Designing a nanobody against the FAD assembly factor SdhE

The nanobody covers a mostly helical face of SdhE, a gammaproteobacterial FAD assembly factor, along with a short loop and the C-terminal end of the chain. This surface mixes nonpolar side chains with acidic and basic ones. All complexes here are modeled, so structures and binding outcomes are predictions, not measurements.

Target sequence: MSVRSETFRRIQWQCRRGLNEVEVILIPFLEQQFEQLSSEEQQTFEVLLANEDMDLFDWFTRRAVSDEDSVQLLVEKILSCVESKF

Starting nanobody: QVQLQESGGGLVQAGGSLRLSCAASGNIYIIIKAGWYRQAPGKEREFVASILLYVNFKYADSVKGRFTISRDNAKNTVYLQMNSLKPEDTAVYYCAVVAVESEESYELNSYWGQGTQVTVSS

Co-folded model of the target and the binder:
Amino acid sequence: MSVRSETFRRIQWQCRRGLNEVEVILIPFLEQQFEQLSSEEQQTFEVLLANEDMDLFDWFTRRAVSDEDSVQLLVEKILSCVESKF
Amino acid sequence: QVQLQESGGGLVQAGGSLRLSCAASGNIYIIIKAGWYRQAPGKEREFVASILLYVNFKYADSVKGRFTISRDNAKNTVYLQMNSLKPEDTAVYYCAVVAVESEESYELNSYWGQGTQVTVSS
């Protein structure tokens, strides 16, 4: 419990970005979906978070796709969370 | 709570134009996504247009090239410019948003307006 809370808070810190547009996509996904992800998907999320804000922005606005298939699949899952909200 | 107020609907002749507005008020940190749906009598509610953040636009095929969604972040207002209107565009138009109310929790919520009637006469 407390160990998972520290890990969650560390990843939550990594979701804090210089671009509010990226941050507001990442944080709701983290809070609502992250713990339901497989271990492999959770590792992929950490890889995704290591990218620059402008790369994330381009992926989330569909101006670009990631070269890594697993990262792009996760980007699509993140976007579907927001796109399905209506 | 976020509240949505639609305006700009009405009666217009085919080929005419209307501009719908949707003003969002209440506790709003960021509107992530905004969109318009419509429902004609006896039909299911259908997607018209959406904008994710400020740049990712989507349109239903039936309105593409005729309708333009936009937003004014300073006013928290979403617009739908409808040109070259056809009788089949007759419907109640609903504004919808996905918003984060607080930077503390980042809770993602959906909100809908009450709808505004658009009637296009032949």

Numbering runs sequentially along each chain and follows no antibody scheme. Each round changes the binder and compares it with the reference, the best design so far, which carries forward unless a variant replaces it.

The first round sets Y54→G against the starting design, and the two are predicted to bind about the same. The CDR2 tyrosine rests against target E21, while glycine makes no lasting contact. Binder I30 and N56 pick up contacts with target N20 and the T61 backbone, which may offset the loss.

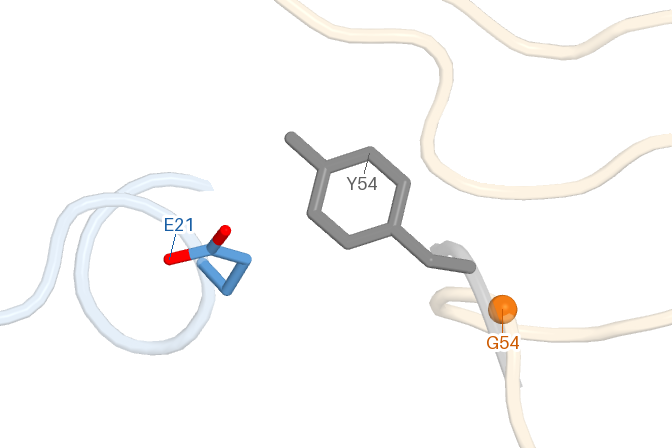
Y54→G beside target E21, with the old side chain gray, the new one orange and target residues blue. Dashes in these pictures mark polar contacts in a single prediction; the text counts only contacts that most of the models share.

With Y106→L in CDR3, the modeled interaction is essentially undisturbed. Tyrosine hydrogen-bonds to target E23 and lies across E23, V24, I27 and P28. Leucine reaches only E23 and I27, so the hydrogen bond and the ring's wider coverage seem dispensable.

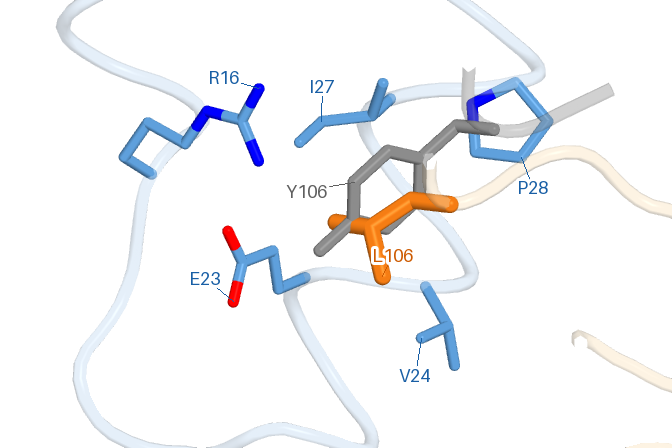
Y106→L with target E23, V24, I27 and P28.

What L52→H does to predicted binding is weaken it greatly. The CDR2 leucine only grazes target F60, L79, V82 and E83, and a polar, rigid ring may fit poorly by this largely nonpolar patch. The variant cannot be placed reliably on the target, so that explanation is tentative.

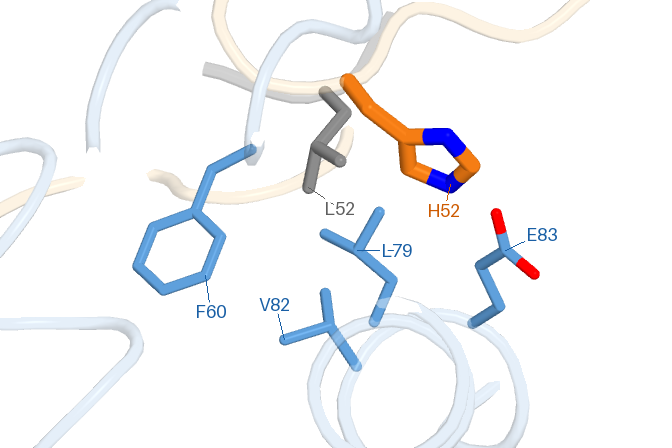
L52→H with target F60, L79, V82 and E83.

The model suggests that K33→L leaves affinity far higher than before. The CDR1 lysine sits against target E83 and F86 and hydrogen-bonds to the E83 backbone. Leucine gives up that bond, keeps both neighbors and adds V82. Binder I30, I32 and F47 also gain contacts with target N20, I25 and F86, respectively. A nonpolar side chain probably suits the space by V82 and F86 better than a charge does. This variant becomes the reference.

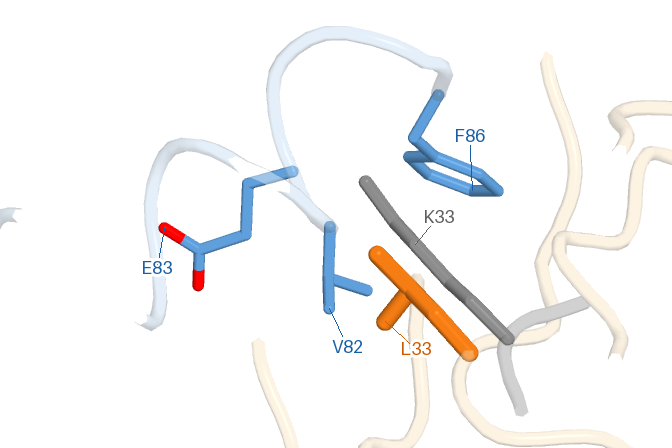
K33→L with target V82, E83 and F86.

Predicted binding by L33→I + A34→S + N56→D + L108→Q surpasses that of the reference. Isoleucine keeps leucine's partners, and position 34 still just brushes target F86. In CDR2, D56 trades a hydrogen bond to the target T61 backbone for a salt bridge with R62, though it sits near the like-charged E83. In CDR3, Q108 stays against target P28 and K85, loses C81 and V82, and adds hydrogen bonds to K85 and the V24 backbone. The new polar pairings may help, but no change can be credited alone. All four enter the reference.

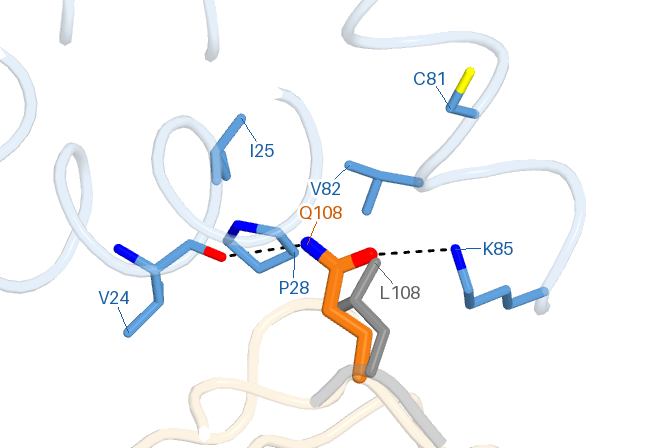
L108→Q with target V24, P28, C81, V82 and K85.

The computed affinity of S50→G + L52→G + V55→I + Q108→P comes out far behind. Glycine 50 loosens the contact with target F86, glycine 52 has no steady partner, and isoleucine 55 loses valine's hold on target F57 and T61. Proline cannot supply Q108's hydrogen bonds, and binder D56 loses its salt bridge. Any of these losses could contribute.

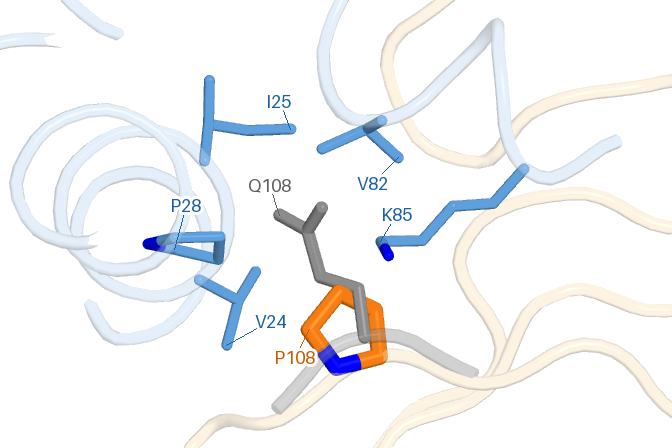
Q108→P with target V24, P28 and K85.

Next comes I30→D + S50→N + D56→Y + Y106→L, and this variant is expected to bind far more weakly. Aspartate replaces CDR1 contacts on target N20 and V24 with a negative charge near E21. Asparagine 50 loses target F86, and tyrosine 56 touches R62 without a salt bridge. Since Y106→L is tolerated alone in an earlier background, the other changes are likelier causes.

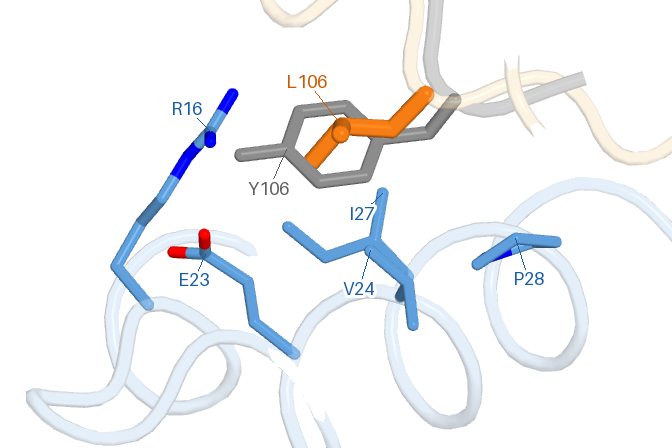
Y106→L with target E23, V24, I27 and P28.

Due to F57→T in the binder's CDR2, the predicted interaction is reinforced. Neither side chain holds a steady contact with the target. Nearby, binder V55 gains target R63 while binder L53 loses target I25. The loop may settle differently, but the contacts do not explain the gain. The variant becomes the reference.

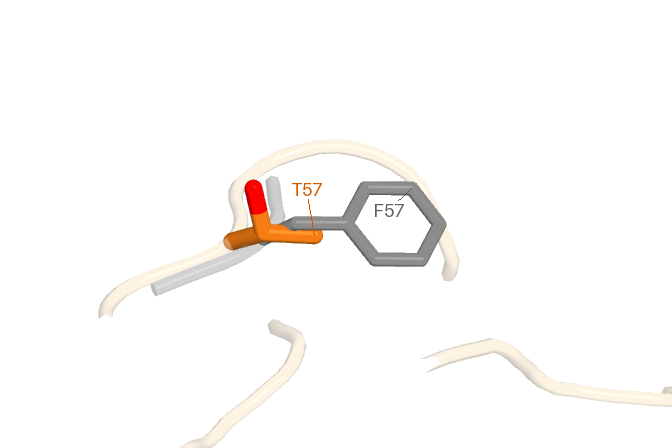
Binder F57→T, with no target residue close enough to draw.

S110→Q leaves modeled binding much as it is. Serine and glutamine at this CDR3 position both hydrogen-bond to the backbone of target K85, so the extra length appears to add nothing.

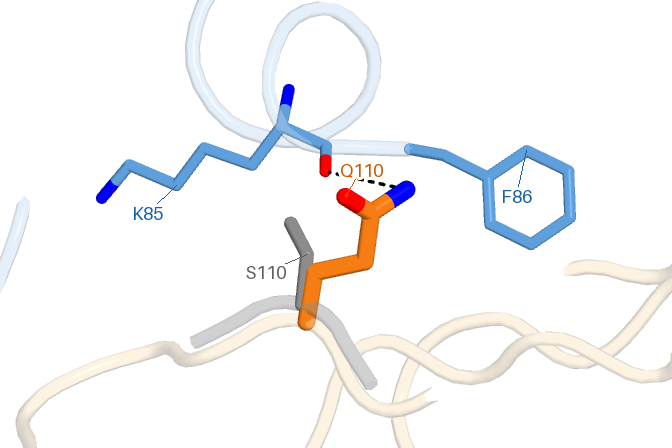
S110→Q with target K85 and F86.

The model puts the affinity of V55→Q + D56→I + V98→Y + V100→I far lower than before. Glutamine 55 loses target T61 and only skims F57 and R63, and isoleucine 56 drops the R62 salt bridge. In CDR3, tyrosine 98 keeps target K85 and F86, but isoleucine 100 loses V24. Binder Y29 also comes away from target N20 and V24, so the damage spans all three loops.

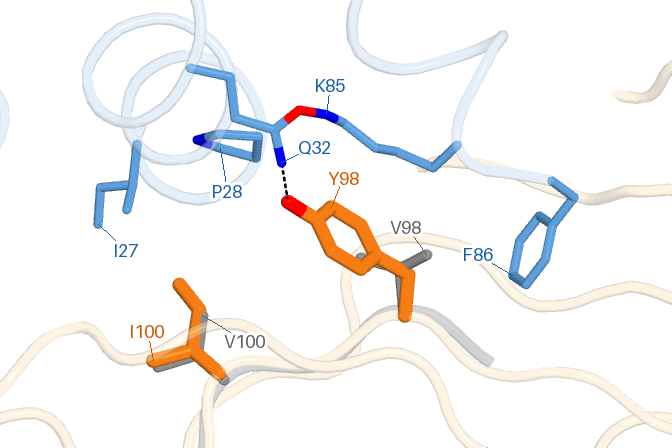
V98→Y and V100→I with target I27, P28, K85 and F86, the old binder laid onto the new pose.

Binding by L52→I + L53→Q + S105→L + Y106→T is predicted to trail that of the reference. Isoleucine 52 firms up a contact with target T61. Glutamine 53 keeps target E21, F57 and T61 and adds a hydrogen bond to the E21 backbone. Leucine 105 finds no partner, and threonine 106 leaves the target patch from E23 to P28. Losing that patch, or making position 53 polar, may outweigh the additions.

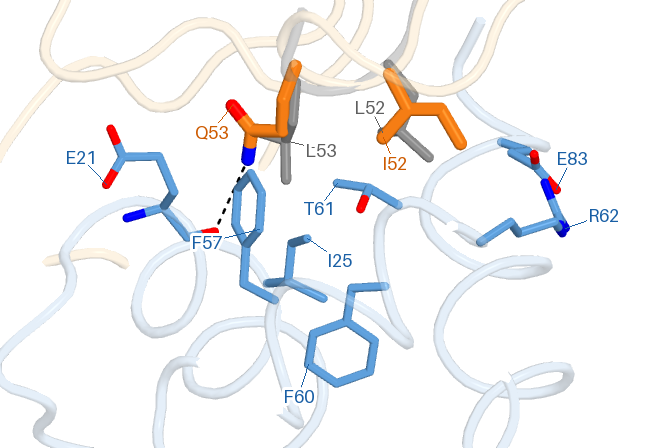
L52→I and L53→Q with target E21, F57, F60 and T61.

The predicted affinity of S110→F, set against the reference, comes out about even. The hydrogen bond to the target K85 backbone gives way to a ring contact with F86, apparently a fair exchange.

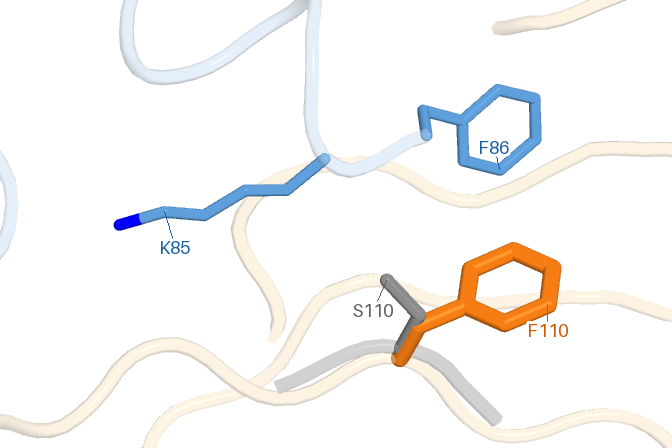
S110→F with target K85 and F86.

The L52→T + L53→E + V55→Y + D56→S variant binds far more weakly in the model. Positions 52 and 55 have no steady contact left. Glutamate 53 loses target F57 and T61 and keeps only E21, itself acidic. Serine 56 reduces the R62 salt bridge to a hydrogen bond. Binder Y54 gains target F60 and T61, seemingly too little to replace the lost CDR2 contacts.

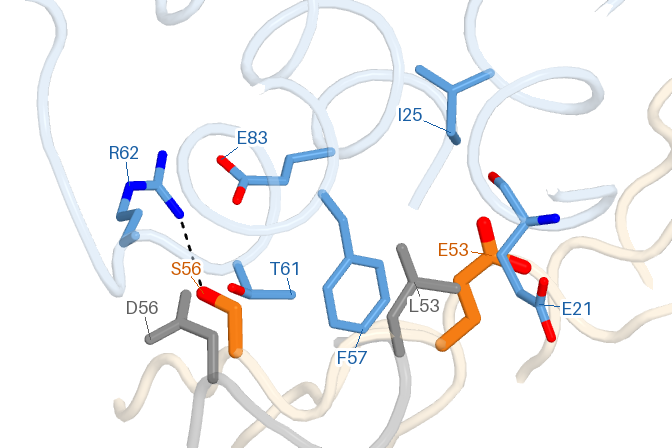
L53→E and D56→S with target E21, F57, T61 and R62.

Under Y106→F, the computed interaction holds about steady. The ring still covers target E23, V24, I27 and P28 without the hydroxyl, again suggesting that the hydrogen bond to E23 matters little.

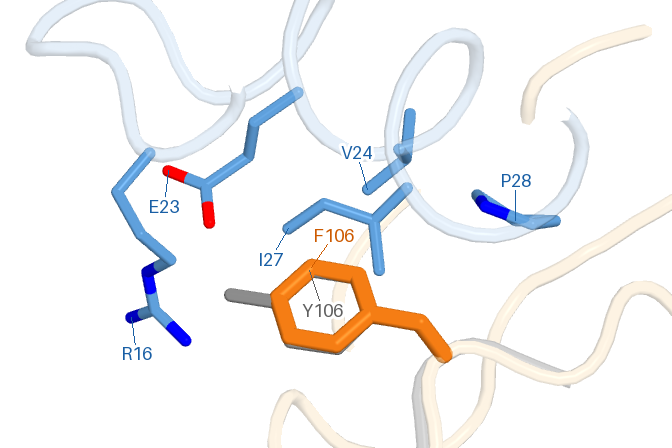
Y106→F with target E23, V24, I27 and P28.

I30→T + S50→G + V100→P + S110→R sharply weakens predicted binding. Threonine 30 keeps target N20 and V24 and adds E21, and arginine 110 keeps the bond to the K85 backbone. However, glycine 50 and proline 100 only graze target F86 and V24, respectively, and binder Y29 again loses target N20 and V24. These losses are plausible causes, though none is isolated.

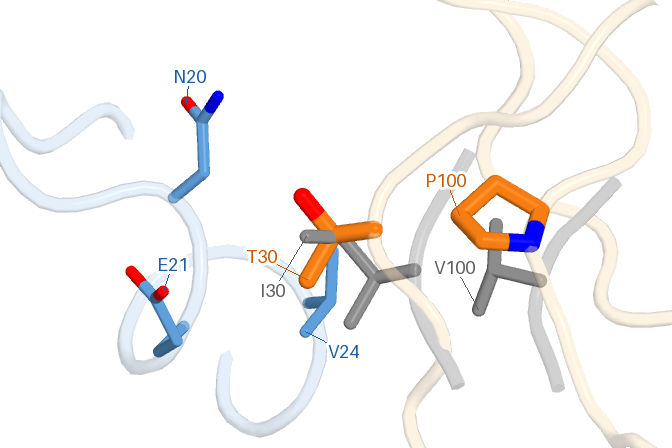
I30→T and V100→P with target N20, E21 and V24.

The model suggests that S105→R leaves affinity about where it was. Both side chains at this CDR3 position hardly reach target E31, and arginine forms no salt bridge despite the opposite charge.

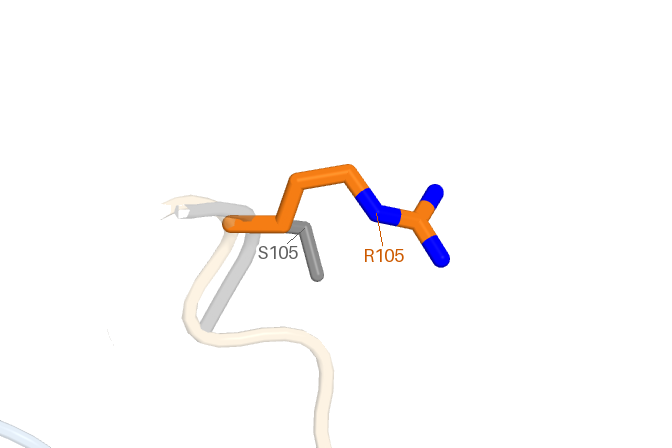
S105→R, with no target residue close enough to draw.

Modeled binding by Y106→K resembles that of the reference. Lysine covers the same target residues as tyrosine, presumably through its long carbon chain, and forms a salt bridge with E23. That pairing brings no clear benefit, perhaps because water competes for both charges.

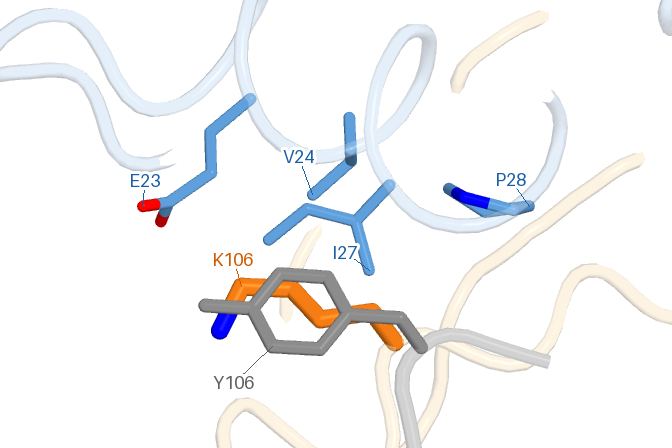
Y106→K with target E23, V24, I27 and P28.

The expected affinity of V100→M comes out behind. Methionine still meets target V24, but binder Y29 loses its packing against target N20 and V24, and binder I30 loses N20. Y29 also loses contacts in the variants with isoleucine or proline here, so valine may be the shape that lets CDR1 sit closely.

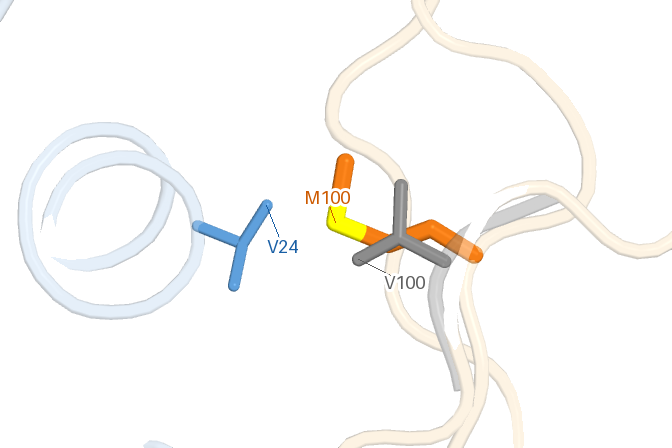
V100→M with target V24.

The best design overall is the reference set by F57→T. It carries K33→I + A34→S + N56→D + F57→T + L108→Q, has a confidently modeled interface and is predicted to bind far better than the start.

Final sequence: QVQLQESGGGLVQAGGSLRLSCAASGNIYIIIISGWYRQAPGKEREFVASILLYVDTKYADSVKGRFTISRDNAKNTVYLQMNSLKPEDTAVYYCAVVAVESEESYEQNSYWGQGTQVTVSS

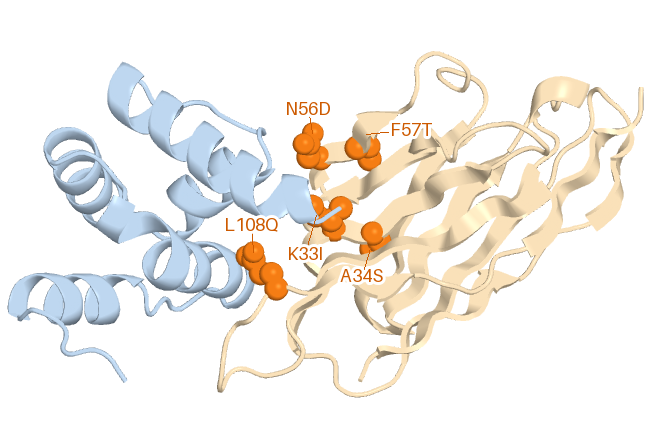
The final complex, with the target pale blue, the binder pale orange and side chains that differ from the start as orange spheres.

The predictions favor nonpolar cover for target V82 and F86. The clearest gain comes from a branched hydrophobic residue in place of lysine at binder position 33, with binder Y37, F47, S50, A96 and V98 also surrounding target F86. Around target V24, they favor keeping binder Y29, I30 and I32, with a compact valine at 100.

In CDR2, the favored design keeps leucine at 52, sets L53 and V55 against target F57 and T61, and has threonine at 57. Binder D56 and K58 pair with target R62 and E83, and binder Q108 hydrogen-bonds to target V24 and K85. Support for L53, V55, D56 and Q108 comes only from grouped changes, and K58 is never varied.

Binder positions 54, 105, 106 and 110 tolerate the single changes tried, without predicted gain. Histidine at 52 and methionine at 100 are best avoided, as are combinations that strip CDR2 contacts or put acidic side chains beside target E21.